Engineer: The target is the YdhG-like domain-containing protein from Salinibacterium hongtaonis: MAENPETVDDYIASFDAEVQAMLRRVQLAIHAGITEGGARDAPETISYGIVRVSINGRYGIYFGAWKKHIGMYPVPVFEGELEKEIAPYRSGKDSVNFVYGLPLPESLITKAAAEITRRTLAR

The starting design is a 78-residue minibinder: VIKFSELFKALYKLNKKLRKALSSSGSSSLSSEELASFRNEISELRKLFESADDPDDDEADSFRAFLITIENKLLDFA

The two are predicted to dock like this:
Amino acid sequence: MAENPETVDDYIASFDAEVQAMLRRVQLAIHAGITEGGARDAPETISYGIVRVSINGRYGIYFGAWKKHIGMYPVPVFEGELEKEIAPYRSGKDSVNFVYGLPLPESLITKAAAEITRRTLAR
Amino acid sequence: VIKFSELFKALYKLNKKLRKALSSSGSSSLSSEELASFRNEISELRKLFESADDPDDDEADSFRAFLITIENKLLDFA
Repeated sequence: MAENPETVDDYIASFDAEVQAMLRRVQLAIHAGITEGGARDAPETISYGIVRVSINGRYGIYFGAWKKHIGMYPVPVFEGELEKEIAPYRSGKDSVNFVYGLPLPESLITKAAAEITRRTLAR
Repeated sequence: VIKFSELFKALYKLNKKLRKALSSSGSSSLSSEELASFRNEISELRKLFESADDPDDDEADSFRAFLITIENKLLDFA
């Protein structure tokens, strides 16, 4: 696990191939959601040792790999069907986990990131 | 009422303490006492965050992300 990677590519490359592939799938799903939510600019940086994706210069979405899962946060409580879909992945009020060895819900990640983006732009 | 900048300082100190505990290993995991102590500190910081004067939305999200990152580090070594 990279403690001080210089780039997001270096961070992702520091993991096993299976984790790298999952990180890339999460990365792509988040960016698709940010675009769908209406943001034009989503640069990535390393912050707190994991990936931070900005949303039009605003604070954004973090994701990173841990021993047993990939985490994505902060993820606010949603309403209706979106929250029902997210609930199985919740690890706390503000976070979700994607456990290794289970199917990765890319379309759900995209929906969540889009809603997060819409809320961020409305603030 | 605690200032939000002091909450971030406390969180940085907690992260440093955790990194030192993880790196000073004779073992691959933390003791139950160390785990309980870190969980208590996290809980106290979360309570203080909830009572802090109205931080900027971006700063609040940054605090949440940092705190959750620390929680995940702790979980990896539980």

Where do they meet?

Analyst: The binder's third helix lies across the target's aromatic residues Y48, Y59, Y62, W66 and Y73, with charged target residues such as R58, D94 and R123 around them. Every structure and binding effect here is a computational prediction, not a measurement. Each candidate is compared with the baseline, the best design so far, and its substitutions carry forward only if it does better.

Engineer: Is there any binding benefit from R64->Y/F66->Y?

Analyst: None; the pair is a predicted liability. Both sit in the third helix. Binder Y64 gives up arginine's salt bridge to target D94, instead hydrogen-bonding to that residue's backbone and touching target Y73 and S95. Binder Y66 still rests against target Y48. The lost charge pair may be the cost, but neither substitution is isolated.

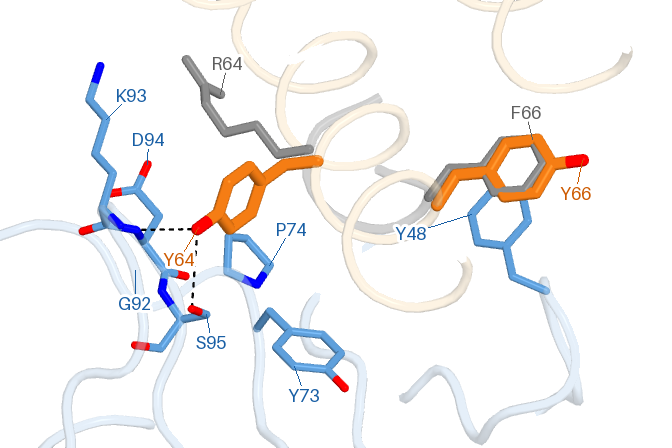
R64->Y/F66->Y near target Y48, Y73, D94 and S95, with old side chains gray, new ones orange and target residues blue. Here and below, any dashes link polar atoms that lie close in one sampled model; the discussion ignores those that don't recur across predictions.

Engineer: What's the binding verdict on D57->Y/R64->Y?

Analyst: Unfavorable, with much weaker predicted binding. Binder D57, in a loop, pairs with target R123, whereas tyrosine there finds no lasting partner. Binder Y64 again forfeits the salt bridge to target D94. Removing both charge pairs plausibly explains the large drop.

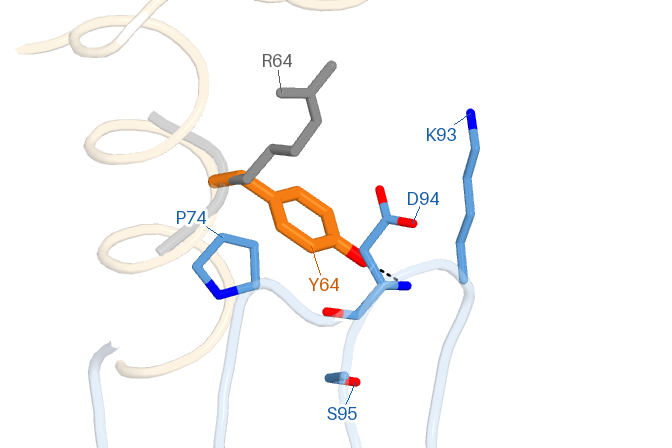
R64->Y beside target P74, K93, D94 and S95.

Engineer: Characterize the effect of N72->I/D76->Q on binding.

Analyst: Predicted binding suffers badly. Late in the third helix, binder N72 hydrogen-bonds to target H69 and binder D76 to target K67, and both touch target W66. The candidate cannot be placed reliably, so its contacts are unknown, though isoleucine's side chain cannot supply a hydrogen bond.

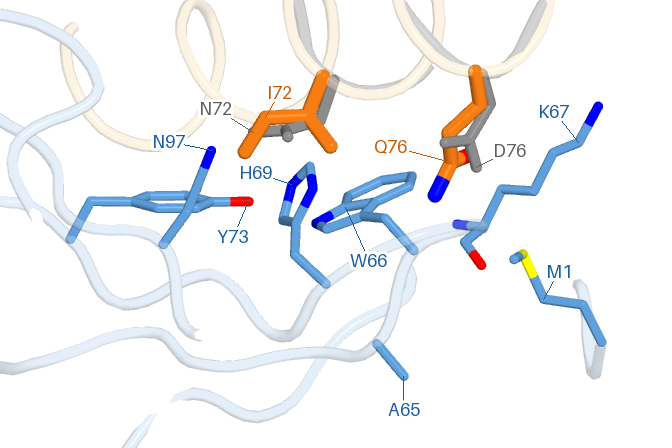
N72->I/D76->Q overlaid on the baseline's pose, with target W66, K67, H69 and Y73.

Engineer: Which direction does affinity move with A65->K?

Analyst: Sharply downward, in the prediction. Binder A65 nestles against target Y62 and Y73 in the middle of the interface. With lysine, no dependable arrangement emerges, which suggests that a long, charged side chain does not fit among those rings.

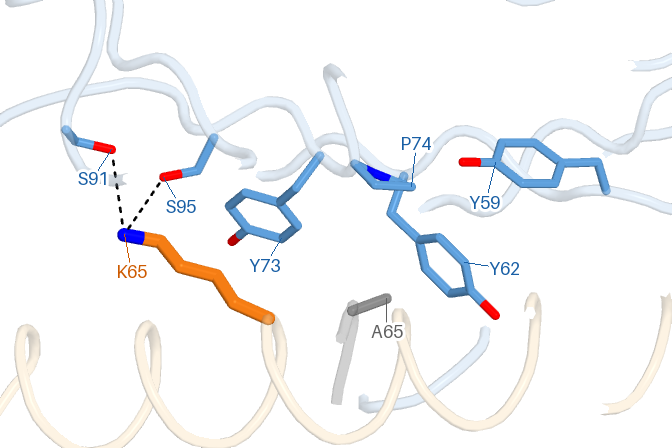
A65->K among target Y59, Y62, Y73 and P74.

Engineer: Should R64->D/I68->M be considered a gain-of-binding candidate?

Analyst: No, it is predicted to lose binding heavily. Binder R64 pairs with target D94, while binder I68, a helical turn along, contacts target Y73, D94 and S95. The candidate's placement is uncertain, but aspartate at 64 could turn attraction into repulsion.

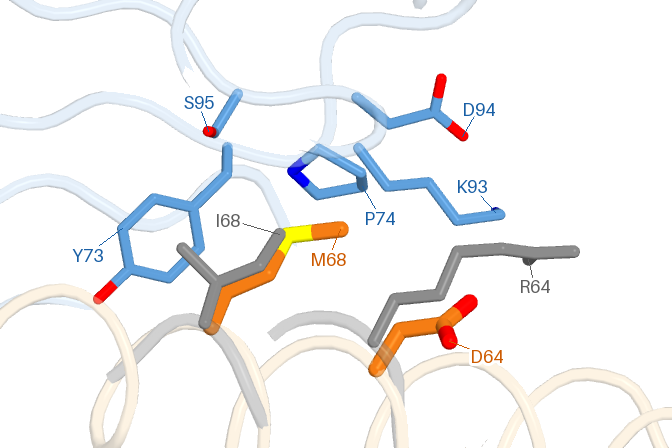
R64->D/I68->M with target Y73, D94 and S95.

Engineer: Tell me whether Y12->K/R64->N improves affinity.

Analyst: No, computed affinity drops. Binder Y12, in the first helix, only grazes target Y48, and lysine there has no consistent contact. Neutral binder N64 merely brushes target D94, and binder T69 loses its hydrogen bond to target Y73. The missing salt bridge is again a suspect.

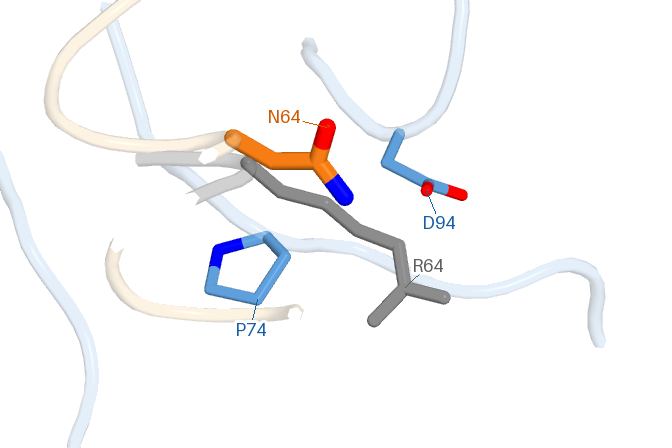
R64->N beside target P74 and D94.

Engineer: Does F8->L/I68->M bring any binding benefit?

Analyst: None; it is modelled as a liability. In the binder's first helix, leucine loses F8's faint touch on target Y48. Binder M68 keeps isoleucine's contacts with target Y73 and S95 but misses D94, and binder A65 parts from target Y73. Branched isoleucine may fit better, though either substitution could be responsible.

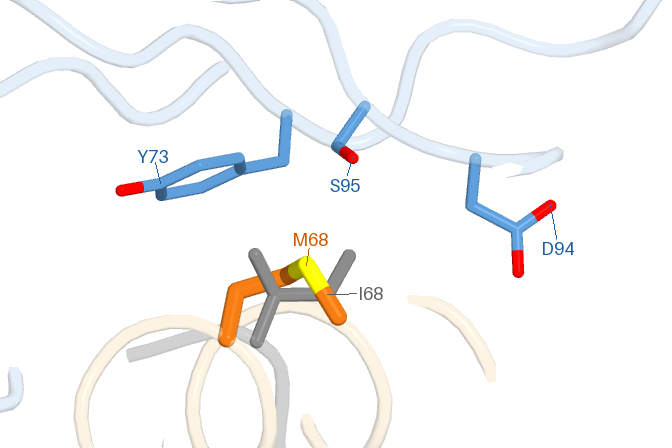
I68->M beside target Y73, D94 and S95.

Engineer: What's the verdict on N72->L?

Analyst: Unfavorable: far weaker binding is predicted, with no trustworthy placement. Leucine is close to asparagine in size but cannot make its hydrogen bond to target H69. That points to a need for polarity at binder position 72.

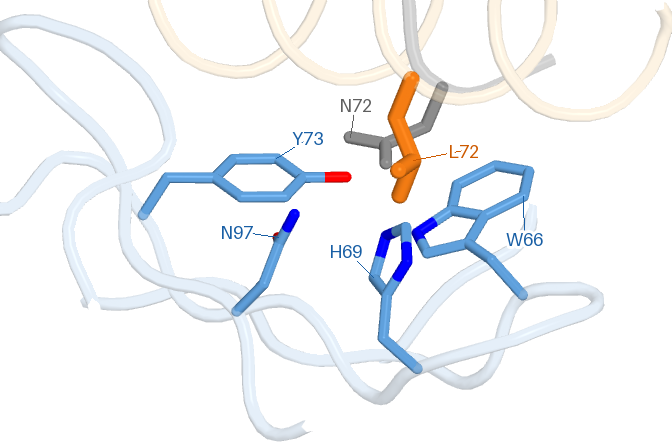
N72->L overlaid on the baseline's pose, with target W66, H69, Y73 and N97.

Engineer: How would you characterize F8->L/F66->M?

Analyst: Unfavorable: modelled binding suffers. Binder M66 touches target Y48 as phenylalanine does, but binder position 8 loses its faint contact there. Binder E50 gains a salt bridge to target K93, while binder D61 and A65 lose target P74 and Y73 respectively. These mixed shifts identify no clear cause.

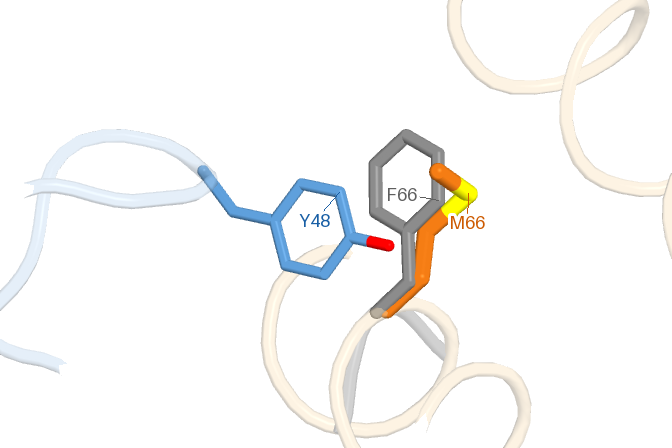
F66->M beside target Y48.

Engineer: Which way does affinity go with F66->E?

Analyst: Downward, as computed. Glutamate keeps the contact with target Y48 and adds a hydrogen bond to target Y62, while binder S62 loses its bond to target Y48. Partly burying a charge among aromatic rings may cost more than the new bond returns.

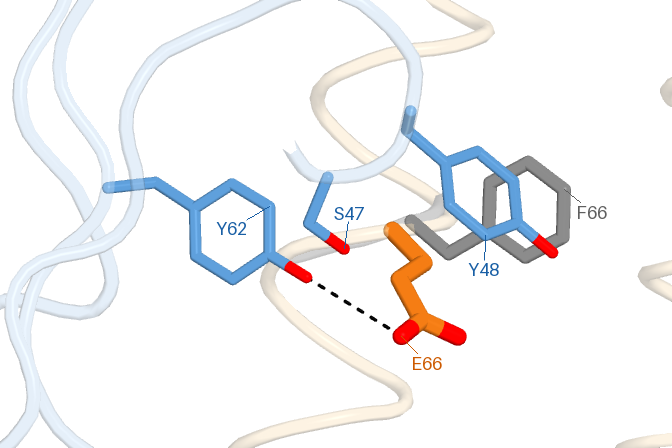
F66->E with target S47, Y48 and Y62.

Engineer: Does D58->E/K73->R count as a gain of binding?

Analyst: No, predicted binding is about the same, so neither is kept. At opposite ends of the third helix, binder E58 retains the salt bridge to target R58 but loses the one to R123, and binder R73 stays against target W66. They add hydrogen bonds to the target backbone at Y59 and Y48 respectively, so gains and losses may cancel.

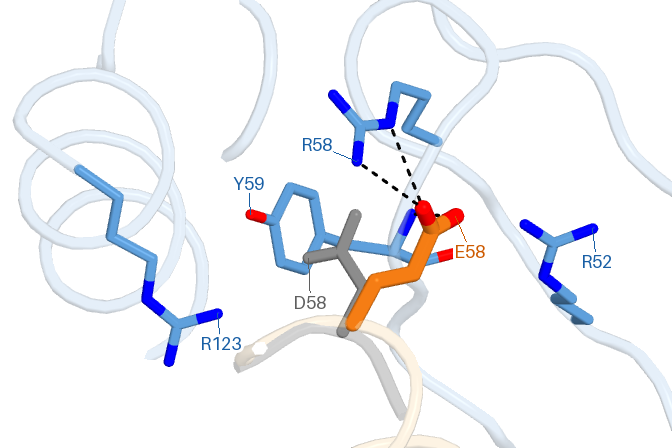
D58->E with target R52, R58, Y59 and R123.

Engineer: Does D61->S improve affinity?

Analyst: No, affinity is expected to drop. Binder D61, early in the third helix, lies against target Y59 and P74 and pairs with R123. Serine keeps only the target Y59 contact, presumably because it is shorter and uncharged.

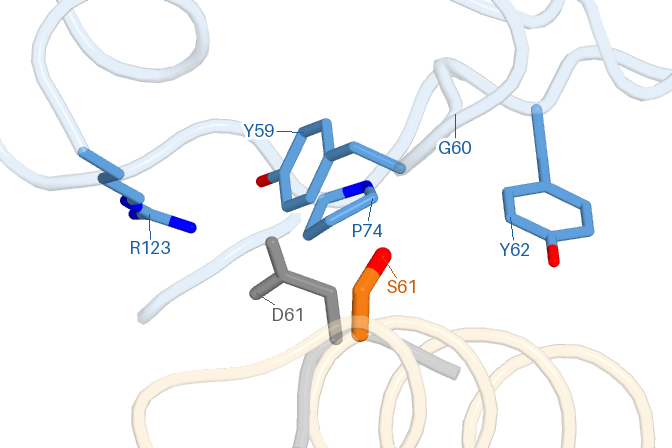
D61->S with target Y59, P74 and R123.

Engineer: Any binding benefit from D57->S/N72->D?

Analyst: Yes, a predicted benefit, and this becomes the baseline. Binder D72 hydrogen-bonds to target W66, H69 and Y73, where asparagine bonds only to H69. Binder S57 surrenders the salt bridge to target R123, though binder D56 gains a backbone hydrogen bond there. A carboxylate seems well suited to the donors around position 72, but the two substitutions cannot be credited separately.

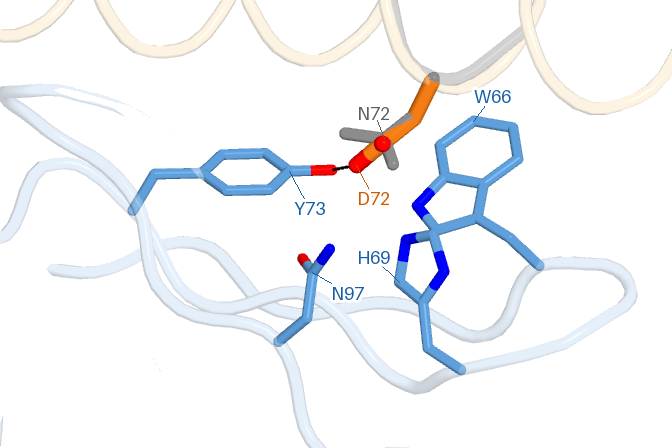
N72->D with target W66, H69, Y73 and N97.

Engineer: What's the binding verdict on F66->Q?

Analyst: Favorable, with stronger predicted binding, so it joins the baseline. Glutamine holds the contact with target Y48 and adds a hydrogen bond to target Y62, while binder L11 and N15 also meet target Y48. Glutamate makes similar contacts, so neutrality may be the advantage, although those candidates start from different baselines.

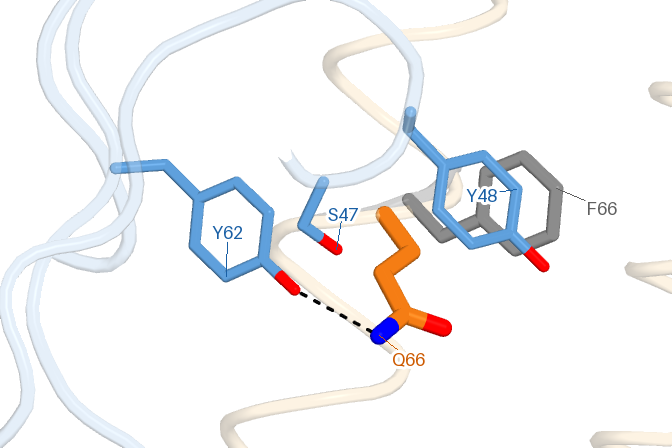
F66->Q with target S47, Y48 and Y62.

Engineer: Characterize the effect of I68->D.

Analyst: Strongly unfavorable for predicted binding. Binder I68 covers target Y73, D94 and S95, while the aspartate candidate has no reliable placement. It probably sacrifices nonpolar packing and brings a negative charge too near target D94.

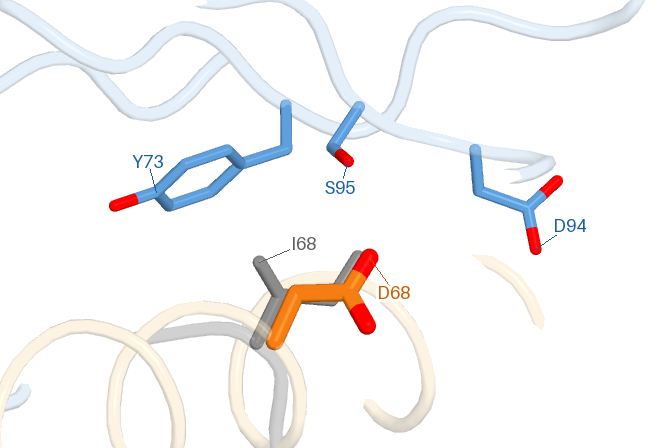
I68->D overlaid on the baseline's pose, with target Y73, D94 and S95.

Engineer: Where does affinity move with R19->S?

Analyst: Essentially nowhere in the prediction, and the baseline stands. Neither arginine nor serine at this position in the binder's first helix makes a persistent target contact, which fits the result.

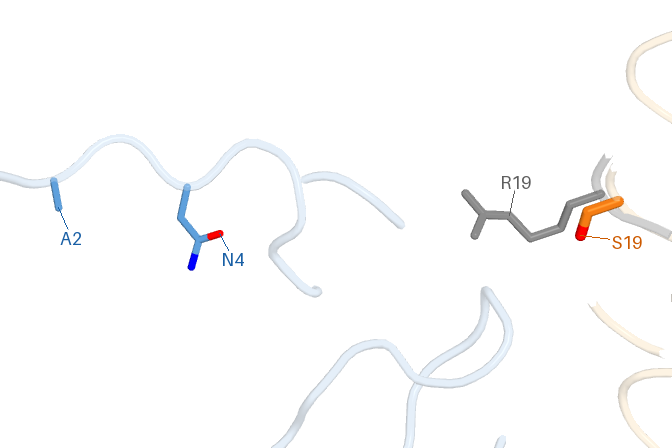
R19->S with target A2 and N4.

Engineer: Is S62->E a gain-of-binding candidate?

Analyst: Yes, it is predicted to gain binding and is carried forward. Binder S62, in the third helix, only skims target Y59 and Y62. Glutamate lies against both, forms a salt bridge with target R52, and hydrogen-bonds to target Y62 and the backbone of target G60. Its length and charge appear to engage partners beyond serine's reach.

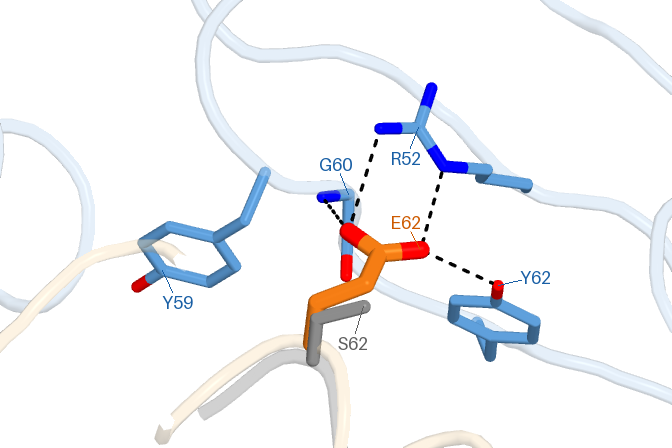
S62->E with target R52, Y59, G60 and Y62.

Engineer: Tell me whether Q66->F improves affinity.

Analyst: No, modelled affinity drops, so glutamine stays. Phenylalanine still meets target Y48 but loses the packing and hydrogen bond with target Y62, and binder L11 comes away from target Y48. The amide seems to matter even with binder E62 present.

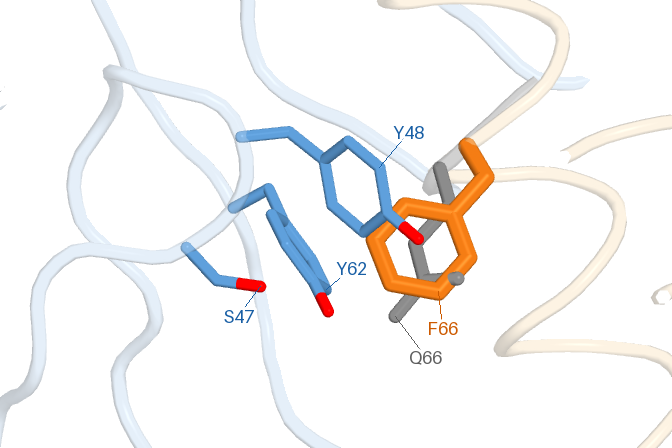
Q66->F with target S47, Y48 and Y62.

Engineer: Which design is best overall?

Analyst: The one carrying D57->S/S62->E/F66->Q/N72->D. It is predicted to bind far better than the start, with a confidently modelled interface. Its sequence is: VIKFSELFKALYKLNKKLRKALSSSGSSSLSSEELASFRNEISELRKLFESADDPDSDEADEFRAQLITIEDKLLDFA

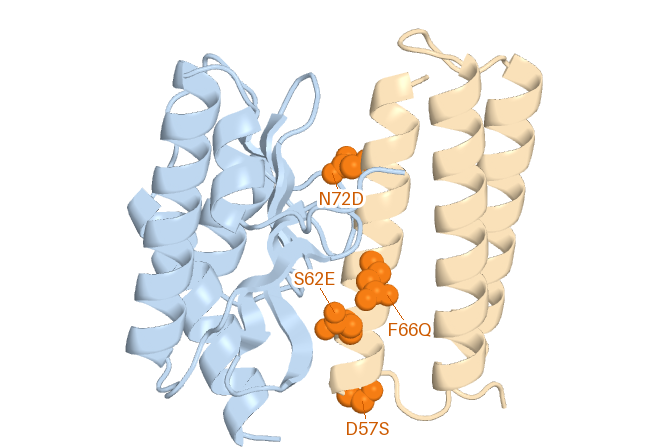
The whole final complex, with the target pale blue, the binder pale orange and the side chains that differ from the start as orange spheres.

Engineer: What does this target want from a binder?

Analyst: The predictions favor a helix that combines close packing with well-placed polar groups. At its center, they favor small A65 and nonpolar I68 on the binder. Around those, binder E62 reaches target R52, neutral binder Q66 meets target Y48 and Y62, and binder D72, kept together with S57, hydrogen-bonds to target W66, H69 and Y73.

Toward the edges, they favor acids at binder positions 58 and 61 facing target R58 and R123, and probably binder R64 facing target D94, though that position only ever changes alongside another. Binder T69, K73 and D76 cover target W66, with their individual contributions unresolved.

On the binder, the predictions argue against lysine at 65, an acid at 66 or 68, a nonpolar side chain at 72, and giving up the salt bridges at 61 and 64.